Student: The target is a Clostridium protein containing an RNA polymerase sigma-70 region 4 domain: MNYSEVKNMLYNYKYLKIKLNDINLILNSNIDIGIDKEKLRSIKPIIENKLQIINNAIDVLDPKEKELVDYIFFNKGKNRHFAIKNNIDESTVGRRKRKIINKLTTLITQ

The starting nanobody is: QVQLQESGGGLVQAGGSLRLSCTASGRTFFANRMGWFRQAPGKEREFVATVNWFSGSTDYADSVKGRFTISRDNAKNTVYLQMNSLKPEDTAVYYCAASEGFYARRVENYDYWGQGTQVTVSS

Structure prediction before any mutation:
């Protein structure tokens, strides 16, 4: 995964978890809702693998980096609000975001 | 929603041991971290320990390092807190908590909470 793909996964992390949960509900259901279950069975392991890879990489981050990931990427918090909360410049938040994405990209491509 | 139910609390003498359990039900798939907090009378709820649900990595409050061990059993949707060498200052209501995030030392980082189980350590 490249930088852009890692960034997108961070912002879409919660959405991917919701999607996987919905796939599991559909696959465990006997109700025919007009959905191609074989396509879902093929997509499921792809989503699971992506989530596992990013989970393991994020777990290596230090506590301050994890706090930024949770606030900014997962909860879509504003850079400005994070900067005020942490008594730092907004530009510092931008730099920390890029450093985290680069660090995660390196960890995942190993 | 995630529902959490603690068990294993009780009265124990100083130097003794207790094992707390927390069983999760509902949408447990969304939790990335599980943890334990405690609240003594007249004090704020404080962090005790946390475990990454998937990797098993752990973190502890300094006051419990070396005495308490957090673990999880994903097959049983259960988190454990093994408490050894208990002291009277460990007396508190212990709460299980679950978080959808990765940073999990503060109360506001946890989205779901159990009702608590009382631990009393007599001198």
């Amino acid at each position: 995964m490249n930088y852009s793909e890692v960034k997108n996964m961070l912002y879409n992390y919660k959405y991917l978890k919701i999607k996987l949960n919905d796939i599991n509900l559909i696959l465990n259901s006997n109700i025919d809702i007009g959905i191609d279950k074989e396509k879902l069975r093929s997509i499921k392991p792809i989503i699971e693998n992506k989530l596992q890879i990013i989970n393991n990489a994020i777990d290596v981050l230090d506590p301050k980096e994890k706090e930024l990931v949770d606030y900014i990427f997962f909860n879509k918090g504003k850079n400005r609000h994070f900067a005020i909360k942490n008594n730092i410049d907004e530009s510092t938040v931008g730099r920390r975001k890029r450093k985290i994405i680069n660090k995660l990209t390196t960890l995942i491509t190993q | 929603q995630v529902q959490l139910q603690e068990s294993g609390g009780g009265l124990v003498q100083a130097g003794g041991s207790l094992r707390l359990s927390c069983t999760a039900s509902g949408r447990t798939f969304f939790a990335n971290r599980m943890g334990w907090f405690r609240q003594a009378p007249g004090k704020e709820r404080e962090f005790v320990a946390t475990v990454n649900w998937f990797s098993g990595s752990t973190d502890y409050a300094d006051s419990v390092k070396g005495r308490f061990t957090i673990s999880r059993d994903n097959a049983k949707n259960t988190v454990y807190l093994q408490m050894n060498s208990l002291k009277p200052e460990d007396t508190a209501v212990y709460y299980c908590a679950a978080s959808e995030g990765f940073y999990a030392r503060r109360v506001e980082n946890y989205d779901y909470w159990g009702q608590g189980t009382q631990v009393t350590v007599s001198s």

Where is the site?

Tutor: On target helices, within residues 13–24 and 55–86, numbering each chain sequentially. All structures and binding outcomes here are computed predictions, not measurements. The starting nanobody has no reliable pose, and each round modifies the best design so far.

Student: If we change CDR3's Asn109 to Tyr, do we lose predicted affinity?

Tutor: No, we gain it. A pose emerges, with Tyr109 against the target's Glu67, Asp70 and Tyr71, hydrogen bonding to Glu67 and Lys85. A large ring with a polar tip seems to suit this charged patch. Tyr109 stays.

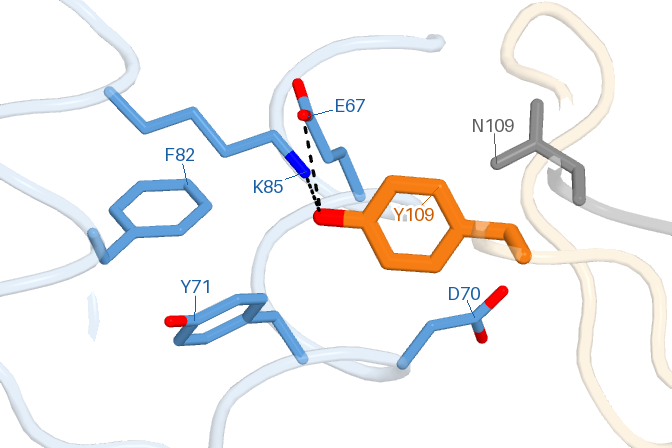
Asn109 (gray) to Tyr (orange), with target residues in blue, including Glu67, Tyr71 and Lys85. Only one of the repeated predictions is pictured each time, with dashes for its possible hydrogen bonds; a bond that most other predictions lack is treated as absent in the text.

Student: Characterise the outcome of Tyr103 to Leu, in CDR3.

Tutor: Greatly impaired predicted binding. Tyr103 rests on the target's Pro63, Lys66 and Glu67, its backbone hydrogen bonding to Asp70. Leucine yields no dependable pose, perhaps because it cannot cover that surface as a broad ring does.

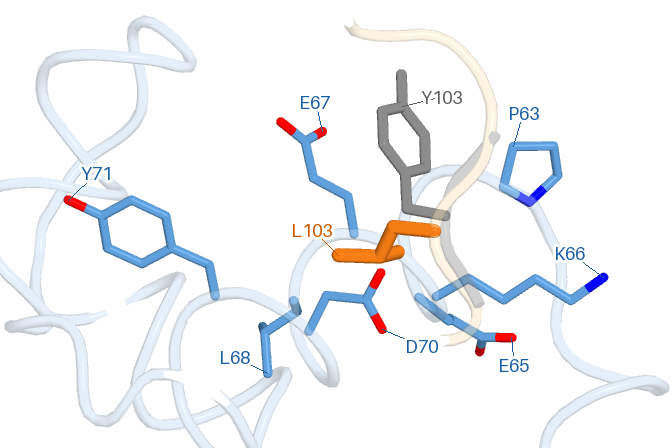
Tyr103 to Leu, overlaid on the earlier pose near target Pro63, Lys66 and Glu67.

Student: How does the variant with Phe102 to Thr and Arg106 to Leu, both in CDR3, compare?

Tutor: It is predicted to bind far more weakly, with no settled pose. Phe102 nestles against the target's Asn55, Ile58, Lys66 and Phe74, while Arg106 forms a salt bridge with Glu67. Either loss could be responsible.

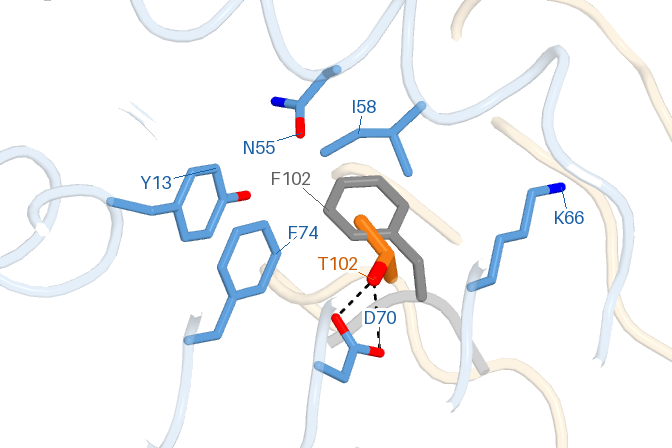
Phe102 to Thr, near target Ile58, Lys66 and Phe74.

Student: Should I expect Gly101 to Thr with Phe102 to Gly to change binding?

Tutor: Yes, much for the worse in the prediction, leaving the pose uncertain. CDR3's Gly101 only grazes the target's Asp70 and Phe74. Threonine might crowd the loop, and glycine removes the ring at 102, but their effects cannot be separated.

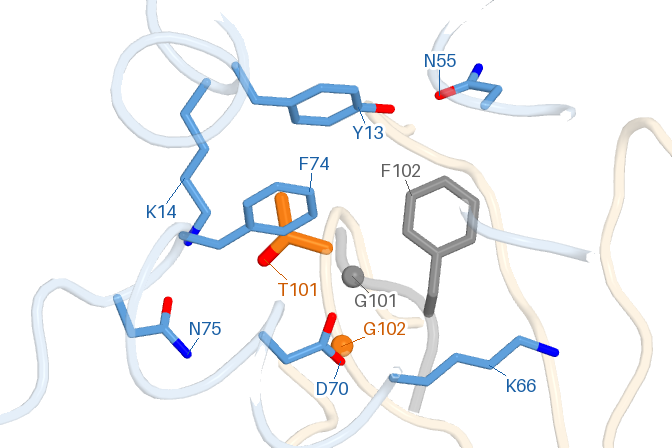
Gly101 to Thr and Phe102 to Gly, overlaid on the earlier pose near target Asp70 and Phe74.

Student: Do we lose predicted affinity with Phe29 to Leu in CDR1 and Glu108 to Asp in CDR3?

Tutor: Yes, it falls. Phe29 lies against the target's Lys17, Leu20 and Asn21; leucine keeps a backbone hydrogen bond to Lys17 but packs only against Leu20. Asp108 preserves the salt bridge to target Lys85, so lost packing is the likelier cause.

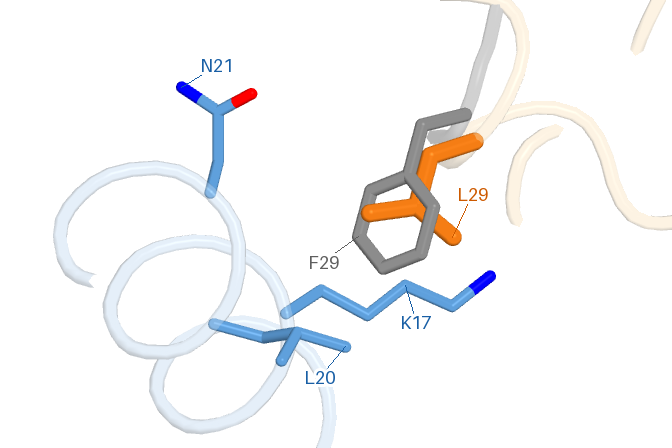
Phe29 to Leu, near target Lys17, Leu20 and Asn21.

Student: Characterise Phe102 to Thr alone.

Tutor: Severely impaired predicted binding, without a trustworthy pose. This substitution suffices to do the damage. Small, polar threonine presumably cannot fill the hydrophobic space by the target's Ile58 and Phe74.

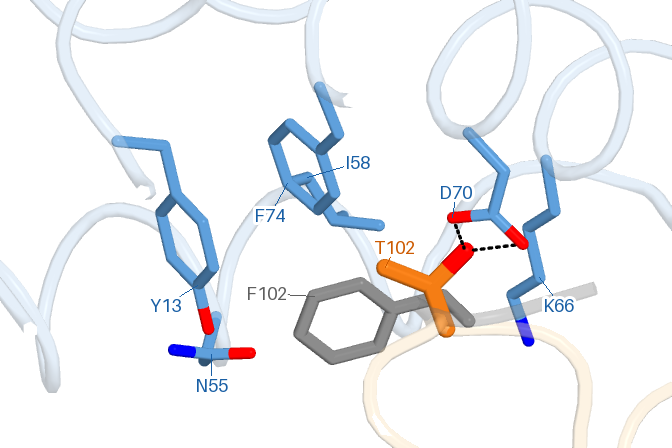
Phe102 to Thr, with target Asn55, Ile58 and Phe74.

Student: How does Phe30 to Trp in CDR1, with Tyr109 to His, compare?

Tutor: Modelled binding is much weaker, and no clear pose remains. Phe30 sits against the target's Lys17, Ile18 and Asn21, where tryptophan may be too bulky. Histidine may fall short of tyrosine's hydrogen-bond partners. Either could explain it.

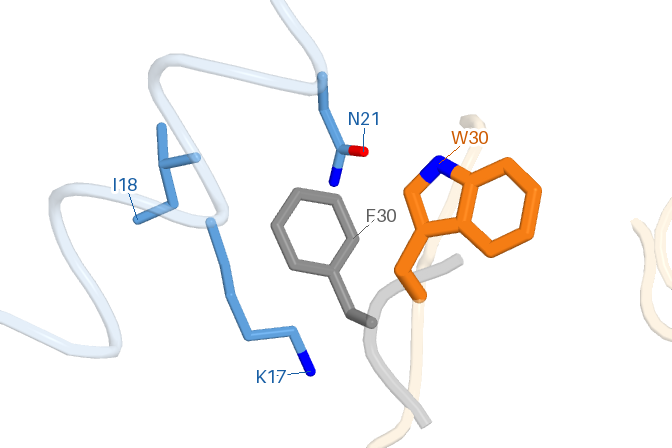
Phe30 to Trp, near target Lys17, Ile18 and Asn21.

Student: Should Phe54 to Trp in CDR2, with Glu100 to Ile in CDR3, leave binding intact?

Tutor: The prediction changes for the worse, and the pose becomes doubtful. Phe54 only brushes the target's Asn55, and Glu100 its Tyr13, Lys14 and Phe74. Such light contacts don't explain the decline.

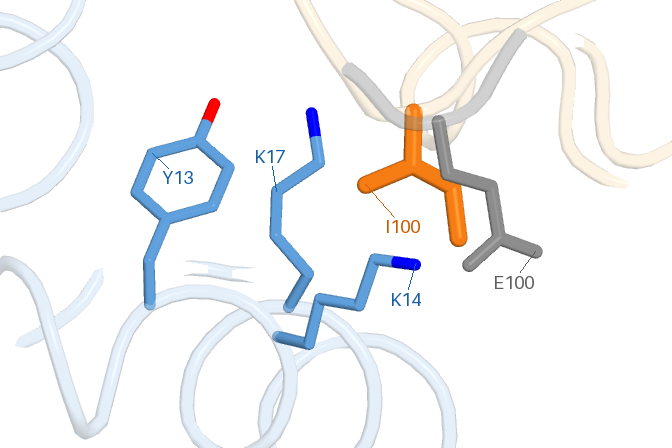
Glu100 to Ile, near target Tyr13, Lys14 and Lys17.

Student: If we change Arg106 to Pro, do we lose predicted affinity?

Tutor: Yes, it falls sharply, with no reliable pose. Arginine pairs with the target's Glu67, despite the like charge of Lys85 nearby. Proline removes that salt bridge and may also distort CDR3.

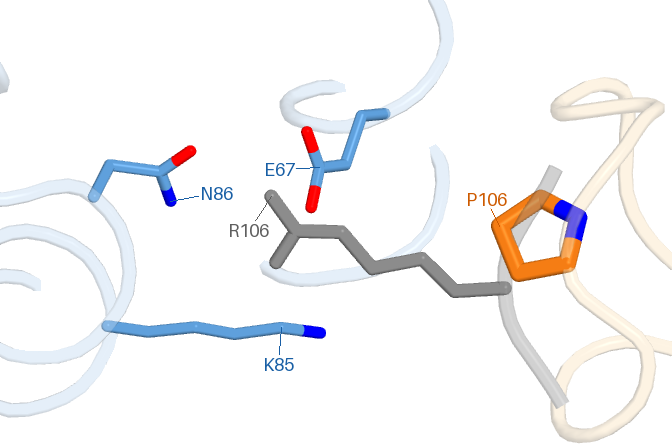
Arg106 to Pro, near target Glu67, Lys85 and Asn86.

Student: Characterise Tyr109 to Phe.

Tutor: Greatly impaired predicted binding, and no convincing pose. Only the hydroxyl is removed, so hydrogen bonding to the target's Glu67 or Lys85 probably matters. Since asparagine also gives no pose, the position seems to need ring and hydroxyl together.

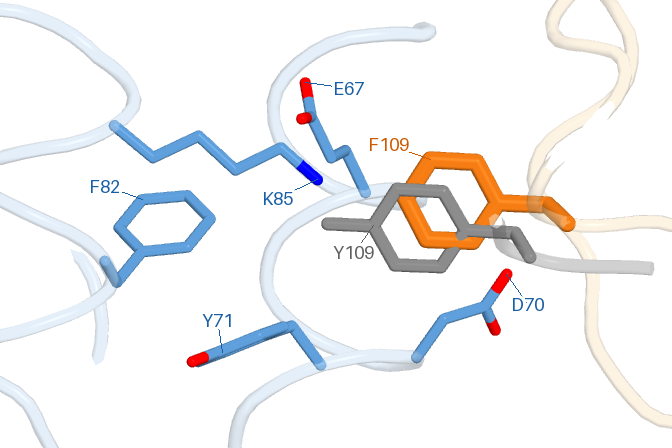
Tyr109 to Phe, near target Glu67, Tyr71 and Lys85.

Student: How does Glu108 to Asp compare on its own?

Tutor: It is predicted to bind about as well as the best design so far. The shorter acid still reaches target Lys85, while the binder's Tyr109 trades its hydrogen bond to that lysine for packing. This points to Leu29 as the cause of the earlier pair's decline. Glu108 stays.

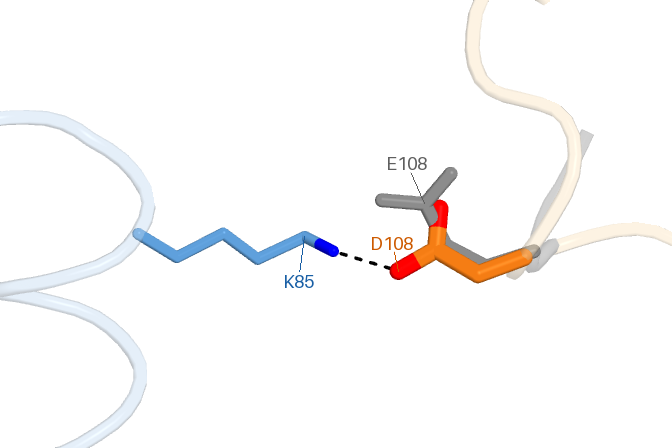
Glu108 to Asp, beside target Lys85.

Student: Should I expect Ala31 to Ile in CDR1, with Ser57 to Arg in CDR2, to change binding?

Tutor: Yes, for the better in the prediction. Ser57 hydrogen bonds to the target's Asp59; arginine packs against it and forms a salt bridge, though the binder's Phe29 loses its backbone bond to Lys17. Neither residue at 31 makes lasting contact. Charge pairing is a plausible cause, but it isn't isolated. Both substitutions are kept.

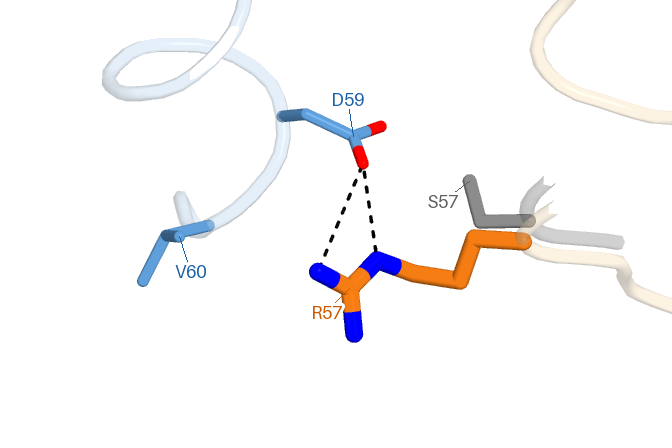
Ser57 to Arg, near target Asp59 and Val60.

Student: If we change CDR2's Trp53 to Leu, do we lose predicted affinity?

Tutor: Yes, it drops. Neither residue steadily touches the target, so contacts offer no explanation. Tryptophan might support the loop's shape.

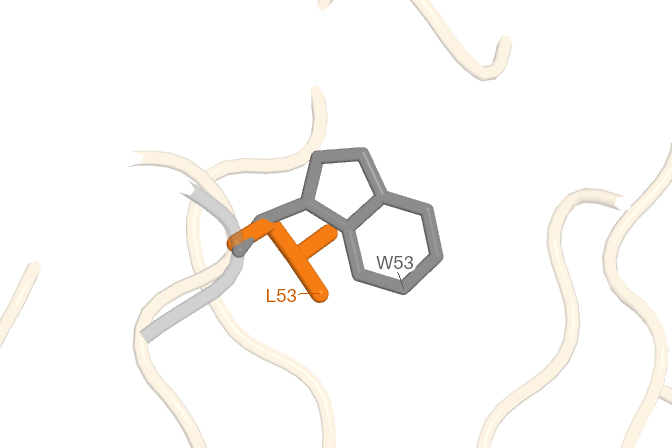
Trp53 to Leu, with no target residue close enough to draw.

Student: Characterise Arg27 to Asn in CDR1 with Arg105 to Gly in CDR3.

Tutor: Improved predicted binding. Neither arginine has a stable target contact; afterwards Asn27 just grazes the target's Asn21, and Gly105 stays clear. Contacts explain little, though shedding positive charge might help against a lysine-rich target. Both carry forward.

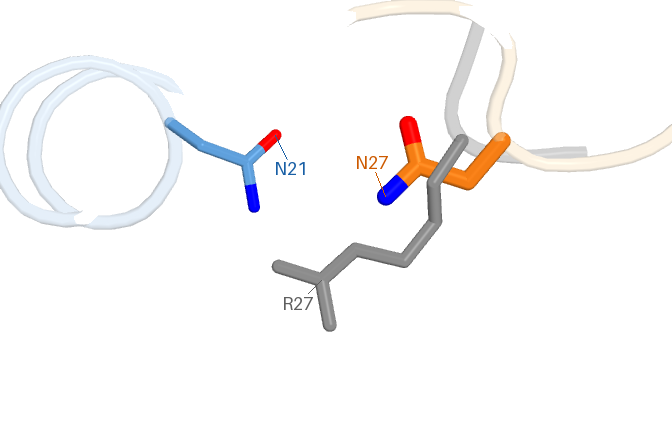
Arg27 to Asn, near target Asn21.

Student: How does Phe29 to Tyr with Phe30 to Leu compare?

Tutor: It is predicted to bind more weakly. Tyr29 shifts from the target's Leu20 to Ile18, while Leu30 gives up its packing against Lys17, Ile18 and Asn21. Both backbones hydrogen bond to Lys17, and the binder's Glu100 gains a salt bridge to Lys14, but these apparently cannot replace the two phenylalanines' packing.

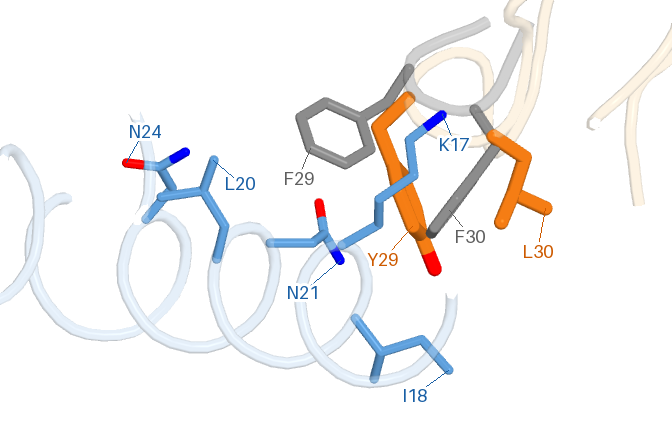
Phe29 to Tyr and Phe30 to Leu, near target Lys17, Ile18, Leu20 and Asn21.

Student: Should Phe29 to Tyr with Tyr103 to Ala leave binding intact?

Tutor: The prediction is far worse. Tyr29 hydrogen bonds to the backbone of target Lys17 but leaves Leu20. Ala103 keeps its backbone bond to Asp70 yet loses Pro63 and Lys66, and the binder's Tyr109 slips off Asp70 and Tyr71. New contacts with target Asp59 don't compensate. Losing the ring at 103 fits the leucine result, though Tyr29 may contribute.

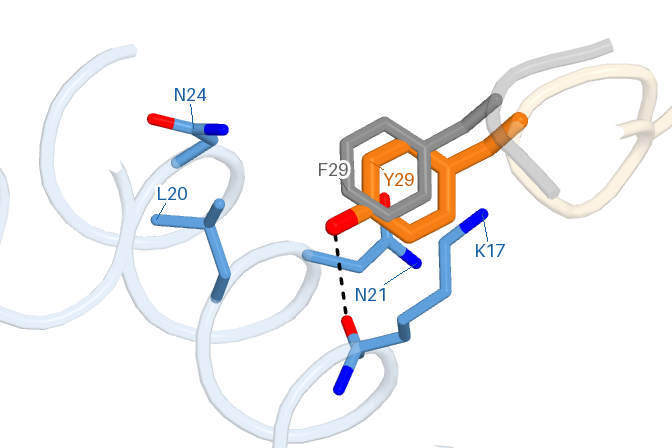
Phe29 to Tyr, near target Lys17, Leu20 and Asn21.

Student: Do we lose predicted affinity with Phe29 to Trp and Tyr103 to His?

Tutor: Yes, steeply, and no firm pose survives. Tryptophan may overfill the spot by the target's Leu20, and histidine may cover Pro63 and Lys66 poorly. Neither can be blamed alone.

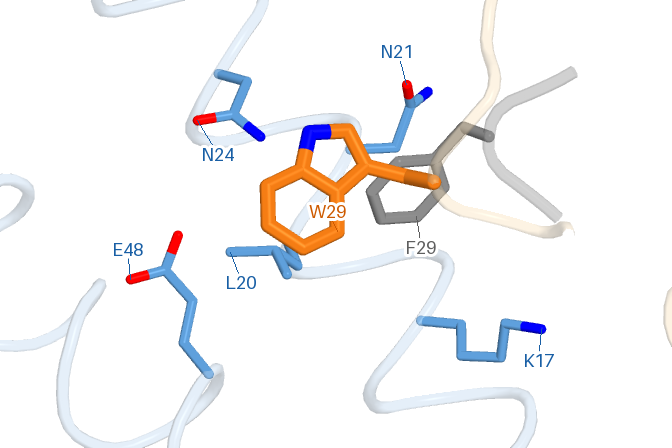
Phe29 to Trp, near target Lys17, Leu20 and Asn21.

Student: Which design is best overall?

Tutor: The one combining Arg27 to Asn, Ala31 to Ile, Ser57 to Arg, Arg105 to Gly and Asn109 to Tyr. Its predicted binding is far better than the starting design's, with moderate confidence in the interface: QVQLQESGGGLVQAGGSLRLSCTASGNTFFINRMGWFRQAPGKEREFVATVNWFSGRTDYADSVKGRFTISRDNAKNTVYLQMNSLKPEDTAVYYCAASEGFYAGRVEYYDYWGQGTQVTVSS

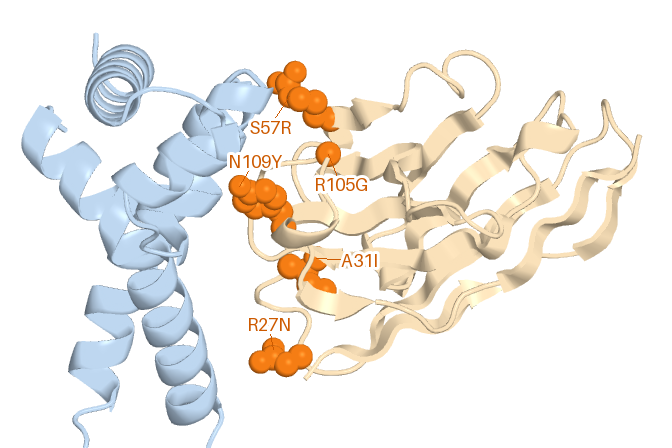
The final complex, with the target pale blue, the binder pale orange and the changed side chains as orange spheres.

Student: What does this target want from a binder?

Tutor: The predictions favor an aromatic CDR3: Phe102 against the target's Ile58 and Phe74, Tyr103 over Pro63 and Lys66, and Tyr109 hydrogen bonding to Glu67. Around these they favor complementary charges: Arg106 for target Glu67, either acid at 108 for Lys85, and probably Arg57 for Asp59. In CDR1, phenylalanines at 29 and 30 appear best suited to the target helix spanning Lys17 to Asn21.

They argue against shrinking these rings, removing Tyr109's hydroxyl, placing proline at 106, or assuming that a residue without contacts, such as Trp53, is free to change.